User: The target is holo-[acyl-carrier-protein] synthase from Nitrososphaerota.

Target sequence: MKLLIGIDLQDLKKFRRAVNRSGDRFLKRIFTEREISYCYRFKDPIPHLAARFSAKEAFAKALKPVLEGRVFEWREIEVVSRGGKPVFNFSKRVMDALEKLGISDVELSLSHSGDYAVAVVLVSKC

Starting nanobody, numbered sequentially: QVQLQESGGGLVQPGGSLRLSCAASGTPDALKFAGWYRQAPGKERELVASIFSSGYTMYAESVEGRFTISRDNVKNTLYLQMNSLKPEDTAMYYCRDWLSDSWGQGTQVTVSS

Structure prediction before any mutation:
Amino acid sequence: MKLLIGIDLQDLKKFRRAVNRSGDRFLKRIFTEREISYCYRFKDPIPHLAARFSAKEAFAKALKPVLEGRVFEWREIEVVSRGGKPVFNFSKRVMDALEKLGISDVELSLSHSGDYAVAVVLVSKC
Amino acid sequence: QVQLQESGGGLVQPGGSLRLSCAASGTPDALKFAGWYRQAPGKERELVASIFSSGYTMYAESVEGRFTISRDNVKNTLYLQMNSLKPEDTAMYYCRDWLSDSWGQGTQVTVSS
């Protein structure tokens, strides 16, 4: 069993500027409608959006050593809440790729505080 | 710059219907990405319905099947059709334009038995 890890940190001020500048196009490219609606439940959606983007980036970083240049669309790496815990909900294309790569488990943790959001992804490969 | 004004609230009996409106000014493209929220006394504001630029809609579980969000692109107006109203739907209702982060002043909905 091999463990792969990815971490990503997002500057909330920079992320807020990207949302303000690019709006609908930026959000639609990165997030599913379910992700956007969840984040907009909060008074300030930016930390929650940034944490989810950070999760997608951390996932990509964790898999980079084994993907050999393969790239997934951000919307295919959806973050959903199950039992109050954030987890990934992958597209069929991503799920099929993970199976072929021998990936057995993907774990996610994310947080935000102050000016930053962070995500850590741990991947177990057989 | 985006200014939002809700209307259509009022007093209604349980099982009744109301249609809320949110008129936008300041830009013709407001409310392409938006939601309706509600806040009952002593509770946190909650998202009840959302609409996306594609026309896709989402609803809170507590209102699904009873509420319908829609948008008139010509009038630049967001609507919330509320059917089968229950006492727990009593709240101040707000619209929010997500991209400009603009809120309306709210319109009161009261469902009393």

Expert: The structures and binding effects described here may be plausible, but they are computed rather than measured.

User: The starting nanobody is the template. What happens on changing its arginine 96 to lysine, in CDR3?

Expert: The template has no reliable placement on the target, so Arg96's partners are unknown. The variant is predicted to bind worse. It cannot be placed either, so contacts offer no explanation.

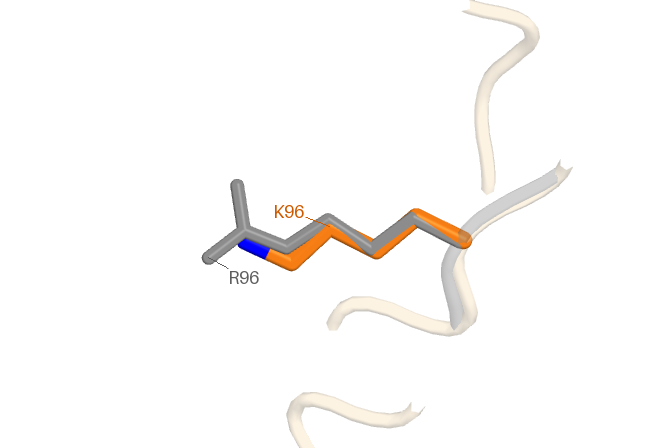
Arginine 96 to lysine, old binder overlaid on the new pose, with the old side chain gray, the new orange, and target residues, blue elsewhere, too distant to draw. Each close-up shows one of several predicted models, with close polar atoms joined by dashes; some don't hold up in repeat predictions, and the text doesn't count them.

User: What about serine 53 to arginine, in CDR2?

Expert: Ser53's contacts are likewise unknown. This step is predicted to bind worse, and the pose remains too uncertain to say why.

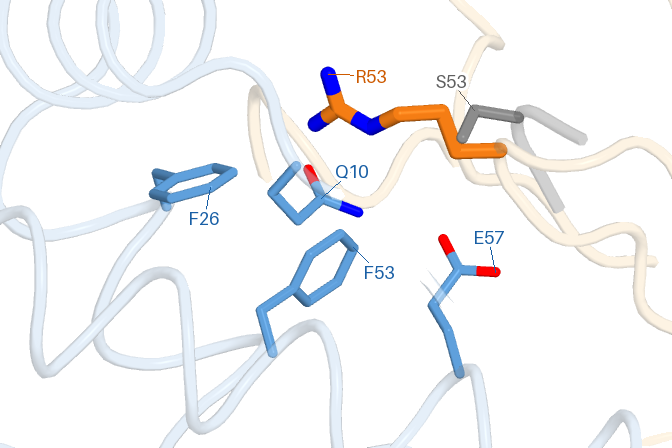
Serine 53 to arginine, old binder overlaid on the new pose, with target Gln10, Phe26, Phe53 and Glu57.

User: And tryptophan 98 to tyrosine, in CDR3?

Expert: No partners can be assigned to Trp98. With the smaller aromatic ring, the nanobody is predicted to bind worse, still without a dependable pose.

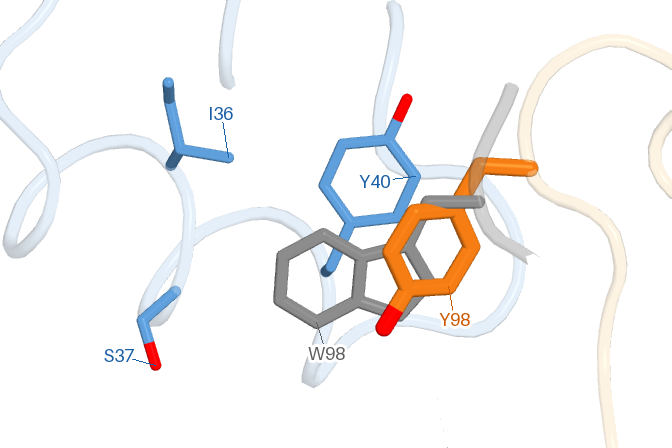
Tryptophan 98 to tyrosine, with target Ile36, Ser37 and Tyr40.

User: How does serine 50 to threonine fare, in CDR2?

Expert: What Ser50 touches is unresolved. The threonine version is predicted to bind worse. It keeps a hydroxyl and adds a methyl group, but no trustworthy structure shows why that matters.

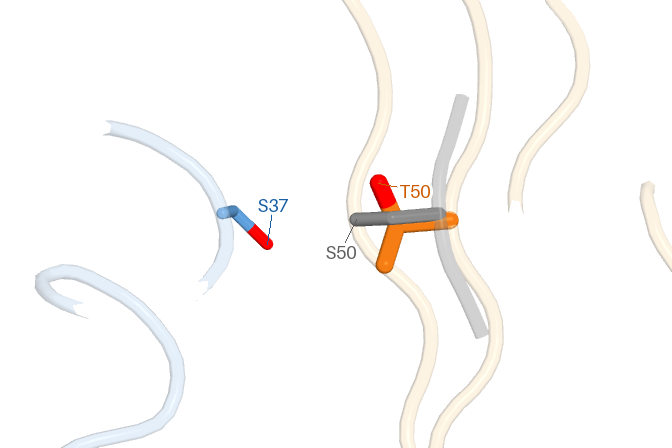
Serine 50 to threonine, with target Ser37.

User: What does tryptophan 98 to valine do?

Expert: This CDR3 residue's contacts are still undefined, and the variant is predicted to bind worse. Its placement is uncertain too, although the results for tyrosine and valine together suggest that the large indole ring is useful.

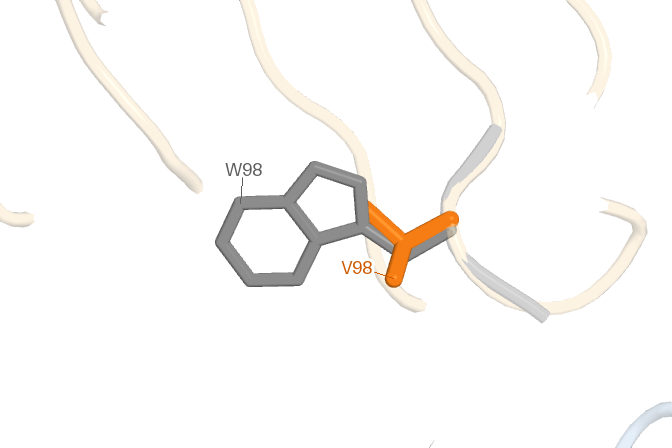
Tryptophan 98 to valine, old binder overlaid on the new pose, with no target residue near enough to draw.

User: And serine 50 to alanine?

Expert: Again Ser50 has no assignable partner. The alanine version is predicted to bind worse and remains unplaced. Since threonine also loses ground, both small size and a hydroxyl may matter here.

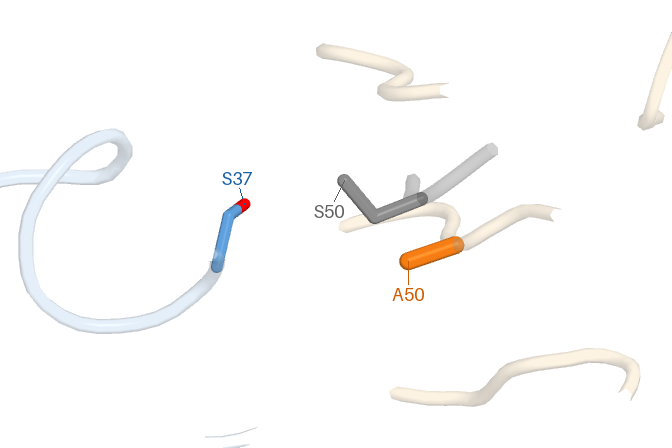
Serine 50 to alanine, with target Ser37.

User: What about tyrosine 56 to phenylalanine, in CDR2?

Expert: Tyr56's neighbors on the target are unknown. Without its hydroxyl, the design is predicted to bind worse, for reasons the uncertain pose leaves open.

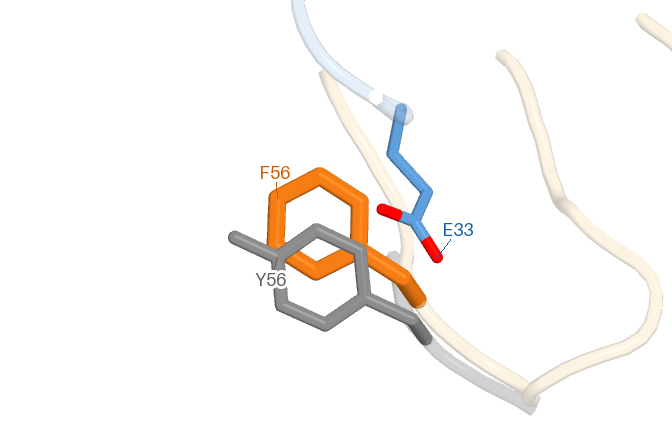
Tyrosine 56 to phenylalanine, with target Glu33.

User: And aspartate 101 to asparagine, in CDR3?

Expert: Asp101 has no defined contacts. This variant is predicted to bind better and becomes the template. The nanobody now takes a consistent pose, with Asn101 just brushing target Lys43. So faint a contact explains little, and removing the negative charge may instead help indirectly.

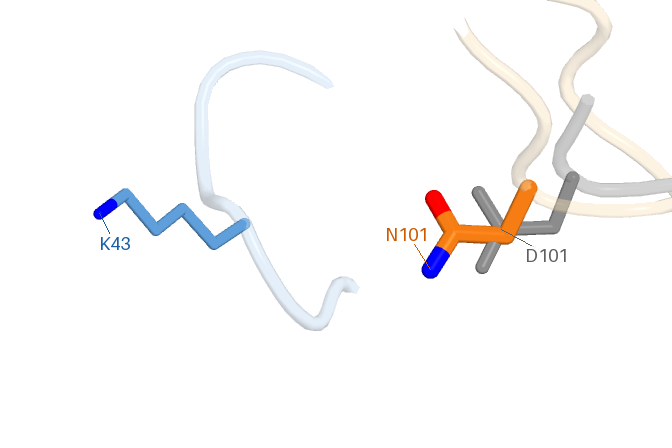
Aspartate 101 to asparagine, with target Lys43.

User: On that template, what does phenylalanine 52 to lysine do?

Expert: Phe52, in CDR2, rests against target Glu33 and Ile36. The lysine variant is predicted to bind far worse, and the pose becomes unreliable. Lysine could in principle pair with glutamate, but a flexible, charged chain is probably a poor substitute for a ring covering isoleucine.

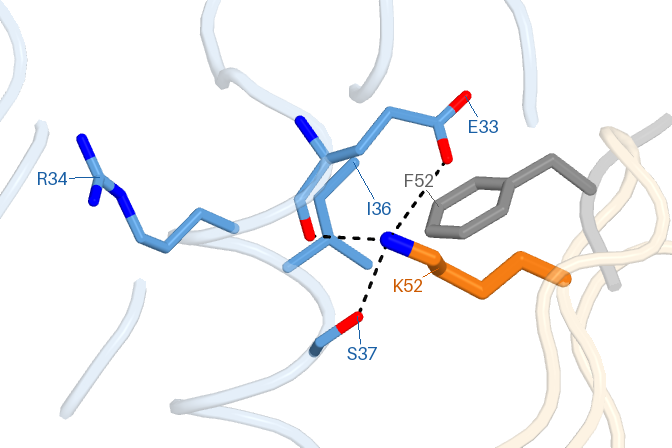
Phenylalanine 52 to lysine, with target Glu33, Arg34, Ile36 and Ser37.

User: How about serine 50 to asparagine?

Expert: In this template, Ser50 hydrogen-bonds to target Ser37. With asparagine the nanobody is predicted to bind worse, and it loses its settled placement. Taken with threonine and alanine, this suggests a tight spot suited to a small hydroxyl side chain.

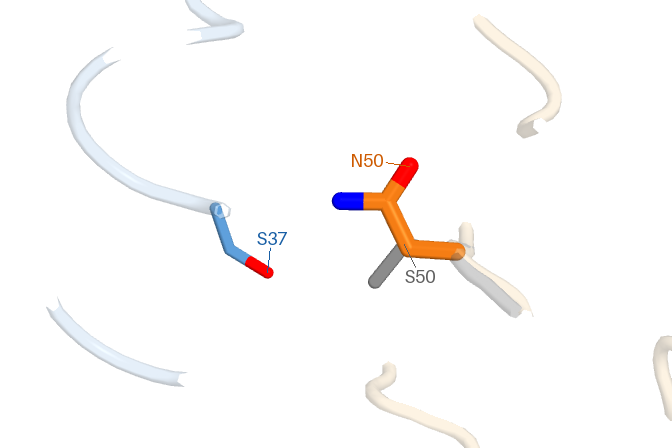
Serine 50 to asparagine, variant overlaid on the earlier pose, with target Ser37.

User: And arginine 96 to isoleucine?

Expert: Arg96 now hydrogen-bonds to the backbone of target Tyr40, Phe42 and Lys43. This step is predicted to bind far worse, leaving no credible pose. The likely cause is that isoleucine has neither arginine's reach nor its side-chain hydrogen-bond donors.

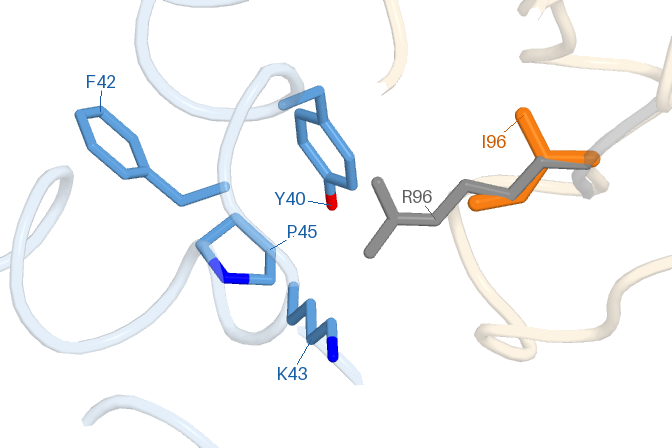
Arginine 96 to isoleucine, variant overlaid on the earlier pose, with target Tyr40, Phe42, Lys43 and Pro45.

User: What happens with phenylalanine 33 to proline, in CDR1?

Expert: Phe33 lies against target Asp24, Leu27, Ile36 and Tyr40. The variant is predicted to bind about equally well, and the template stays. Pro33 only grazes Asp24. Elsewhere, binder Trp98 gains contact with target Ser37, while binder Ser53 loses its hydrogen bond to target Lys28. These shifts may balance out, or the phenyl ring may contribute less than its contacts imply.

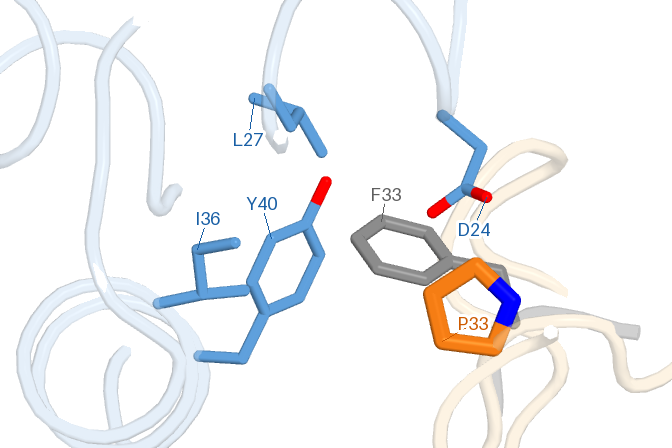
Phenylalanine 33 to proline, with target Asp24, Leu27, Ile36 and Tyr40.

User: And phenylalanine 33 to tyrosine?

Expert: Starting from those same Phe33 contacts, this design is predicted to bind far better and becomes the template. Tyr33 keeps the packing against target Asp24, Leu27 and Ile36, though not Tyr40, and adds a hydrogen bond to Asp24. Binder Met58 and Trp98 settle against target Ser37 as binder Leu47 leaves it, and Ser53 again loses its bond to target Lys28. The hydroxyl probably drives the gain by giving the carboxylate a partner while the ring still covers nonpolar surface.

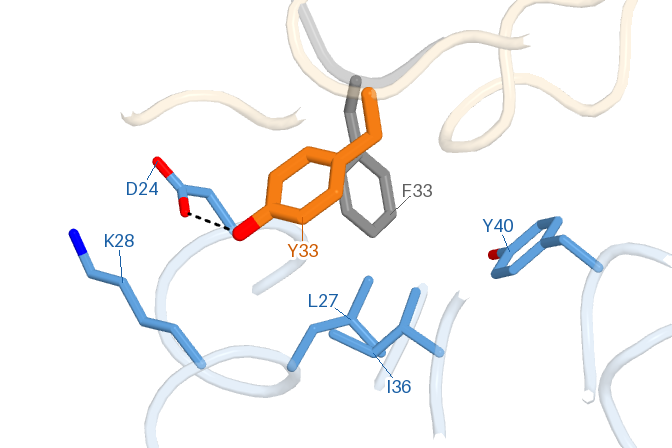
Phenylalanine 33 to tyrosine, with target Asp24, Leu27, Lys28, Ile36 and Tyr40.

User: What does tyrosine 56 to serine do?

Expert: Tyr56 leans on target Glu33. The serine version is predicted to bind better, so it is the new template. Binder Ser56 and Ser54 both gain hydrogen bonds to Glu33, while Met58 loses contact with target Ser37. The glutamate seems to prefer compact hydroxyl donors to a ring, consistent with the earlier setback for phenylalanine.

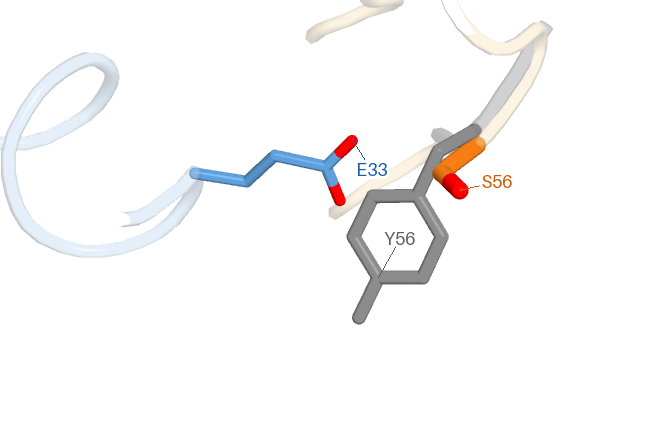
Tyrosine 56 to serine, with target Glu33.

User: How about serine 54 to leucine, also in CDR2?

Expert: Ser54 makes that hydrogen bond to target Glu33. With leucine, the design is predicted to bind worse. Leu54 finds no lasting contact, presumably because its hydrocarbon side chain offers the carboxylate no donor.

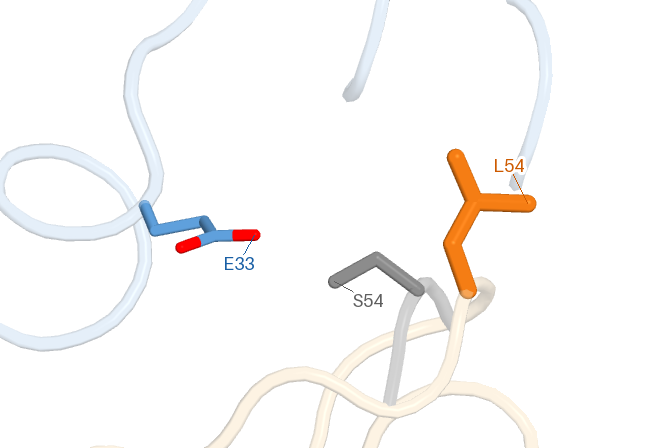
Serine 54 to leucine, with target Glu33.

User: And methionine 58 to tyrosine?

Expert: Met58, in CDR2, sits against target Arg34. The variant is predicted to bind far worse. Tyr58 merely skims target Ser37, and although binder Leu99 gains contact with target Asp24, Tyr33 loses its contact with target Leu27. A rigid ring may fit poorly where flexible methionine lay, shifting the wider interface.

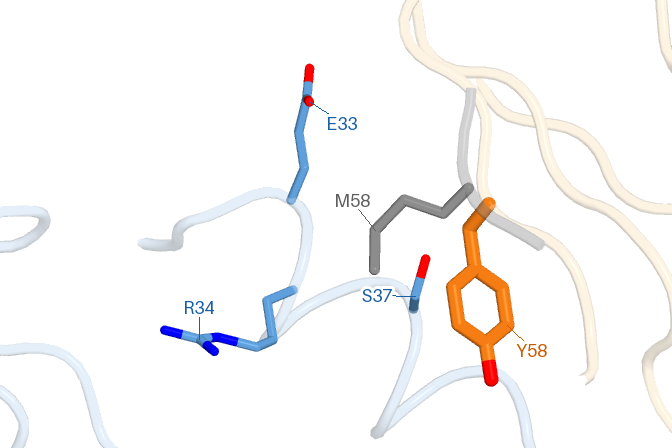
Methionine 58 to tyrosine, with target Glu33, Arg34 and Ser37.

User: What about arginine 96 to tyrosine?

Expert: Arg96 still bonds to the backbone of target Tyr40, Phe42 and Lys43. Given tyrosine, the nanobody is predicted to bind far worse and can no longer be placed reliably. Since lysine and isoleucine also fall short, arginine's guanidinium group appears to matter beyond charge or bulk alone.

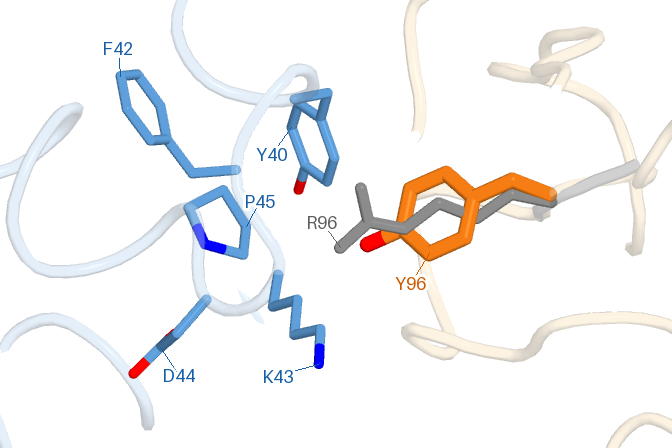
Arginine 96 to tyrosine, variant overlaid on the earlier pose, with target Tyr40, Phe42, Lys43, Asp44 and Pro45.

User: And asparagine 101 to aspartate?

Expert: Asn101 lightly touches target Lys43. With the starting residue restored, the design is predicted to bind worse, so asparagine stays. Asp101 holds no steady contact, despite carrying the opposite charge to that lysine. This agrees with the earlier step here, though contacts again explain little.

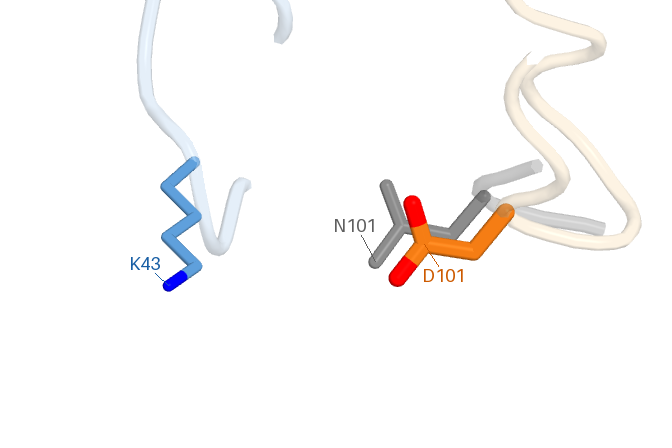
Asparagine 101 to aspartate, with target Lys43.

User: Which design ranks highest overall?

Expert: The template combining aspartate 101 to asparagine, phenylalanine 33 to tyrosine and tyrosine 56 to serine. It is predicted to bind far better than the start, with a confidently modelled interface.

Final sequence: QVQLQESGGGLVQPGGSLRLSCAASGTPDALKYAGWYRQAPGKERELVASIFSSGSTMYAESVEGRFTISRDNVKNTLYLQMNSLKPEDTAMYYCRDWLSNSWGQGTQVTVSS

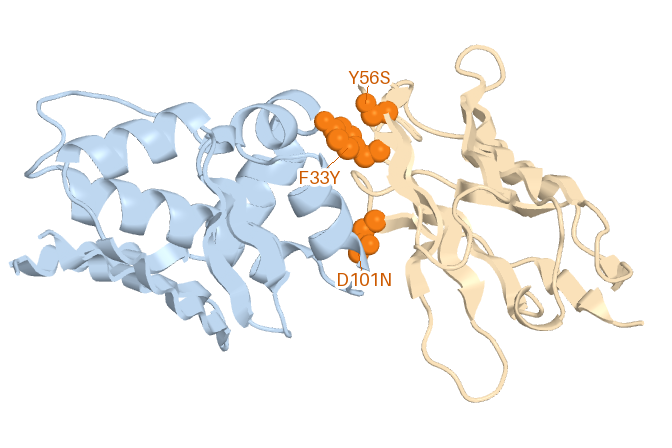
The whole final complex, target pale blue and binder pale orange, with side chains that differ from the start as orange spheres.

User: What does this target want from a binder?

Expert: The predictions favor aromatic packing on a mostly helical patch, surrounded by well-placed hydrogen-bond donors. Binder Tyr33, Phe52 and Trp98 gather around target Ile36, with Tyr33 also bonding to target Asp24. Small hydroxyl side chains suit CDR2, where Ser50 meets target Ser37, and Ser54 and Ser56 meet target Glu33. Arginine is favored at binder position 96 to hold the backbone of target Tyr40, Phe42 and Lys43, flexible methionine at 58 to lie along target Arg34, and neutral asparagine at 101.

The model also shows binder Lys32 forming a salt bridge with target Asp24, and framework Tyr37 and Leu47 contacting target Tyr40 and Arg41 respectively, though no step tests them.

The predictions argue against replacing Arg96 or Ser50, shrinking Trp98, or giving the binder lysine at 52, leucine at 54, an aromatic ring at 56, tyrosine at 58 or aspartate at 101.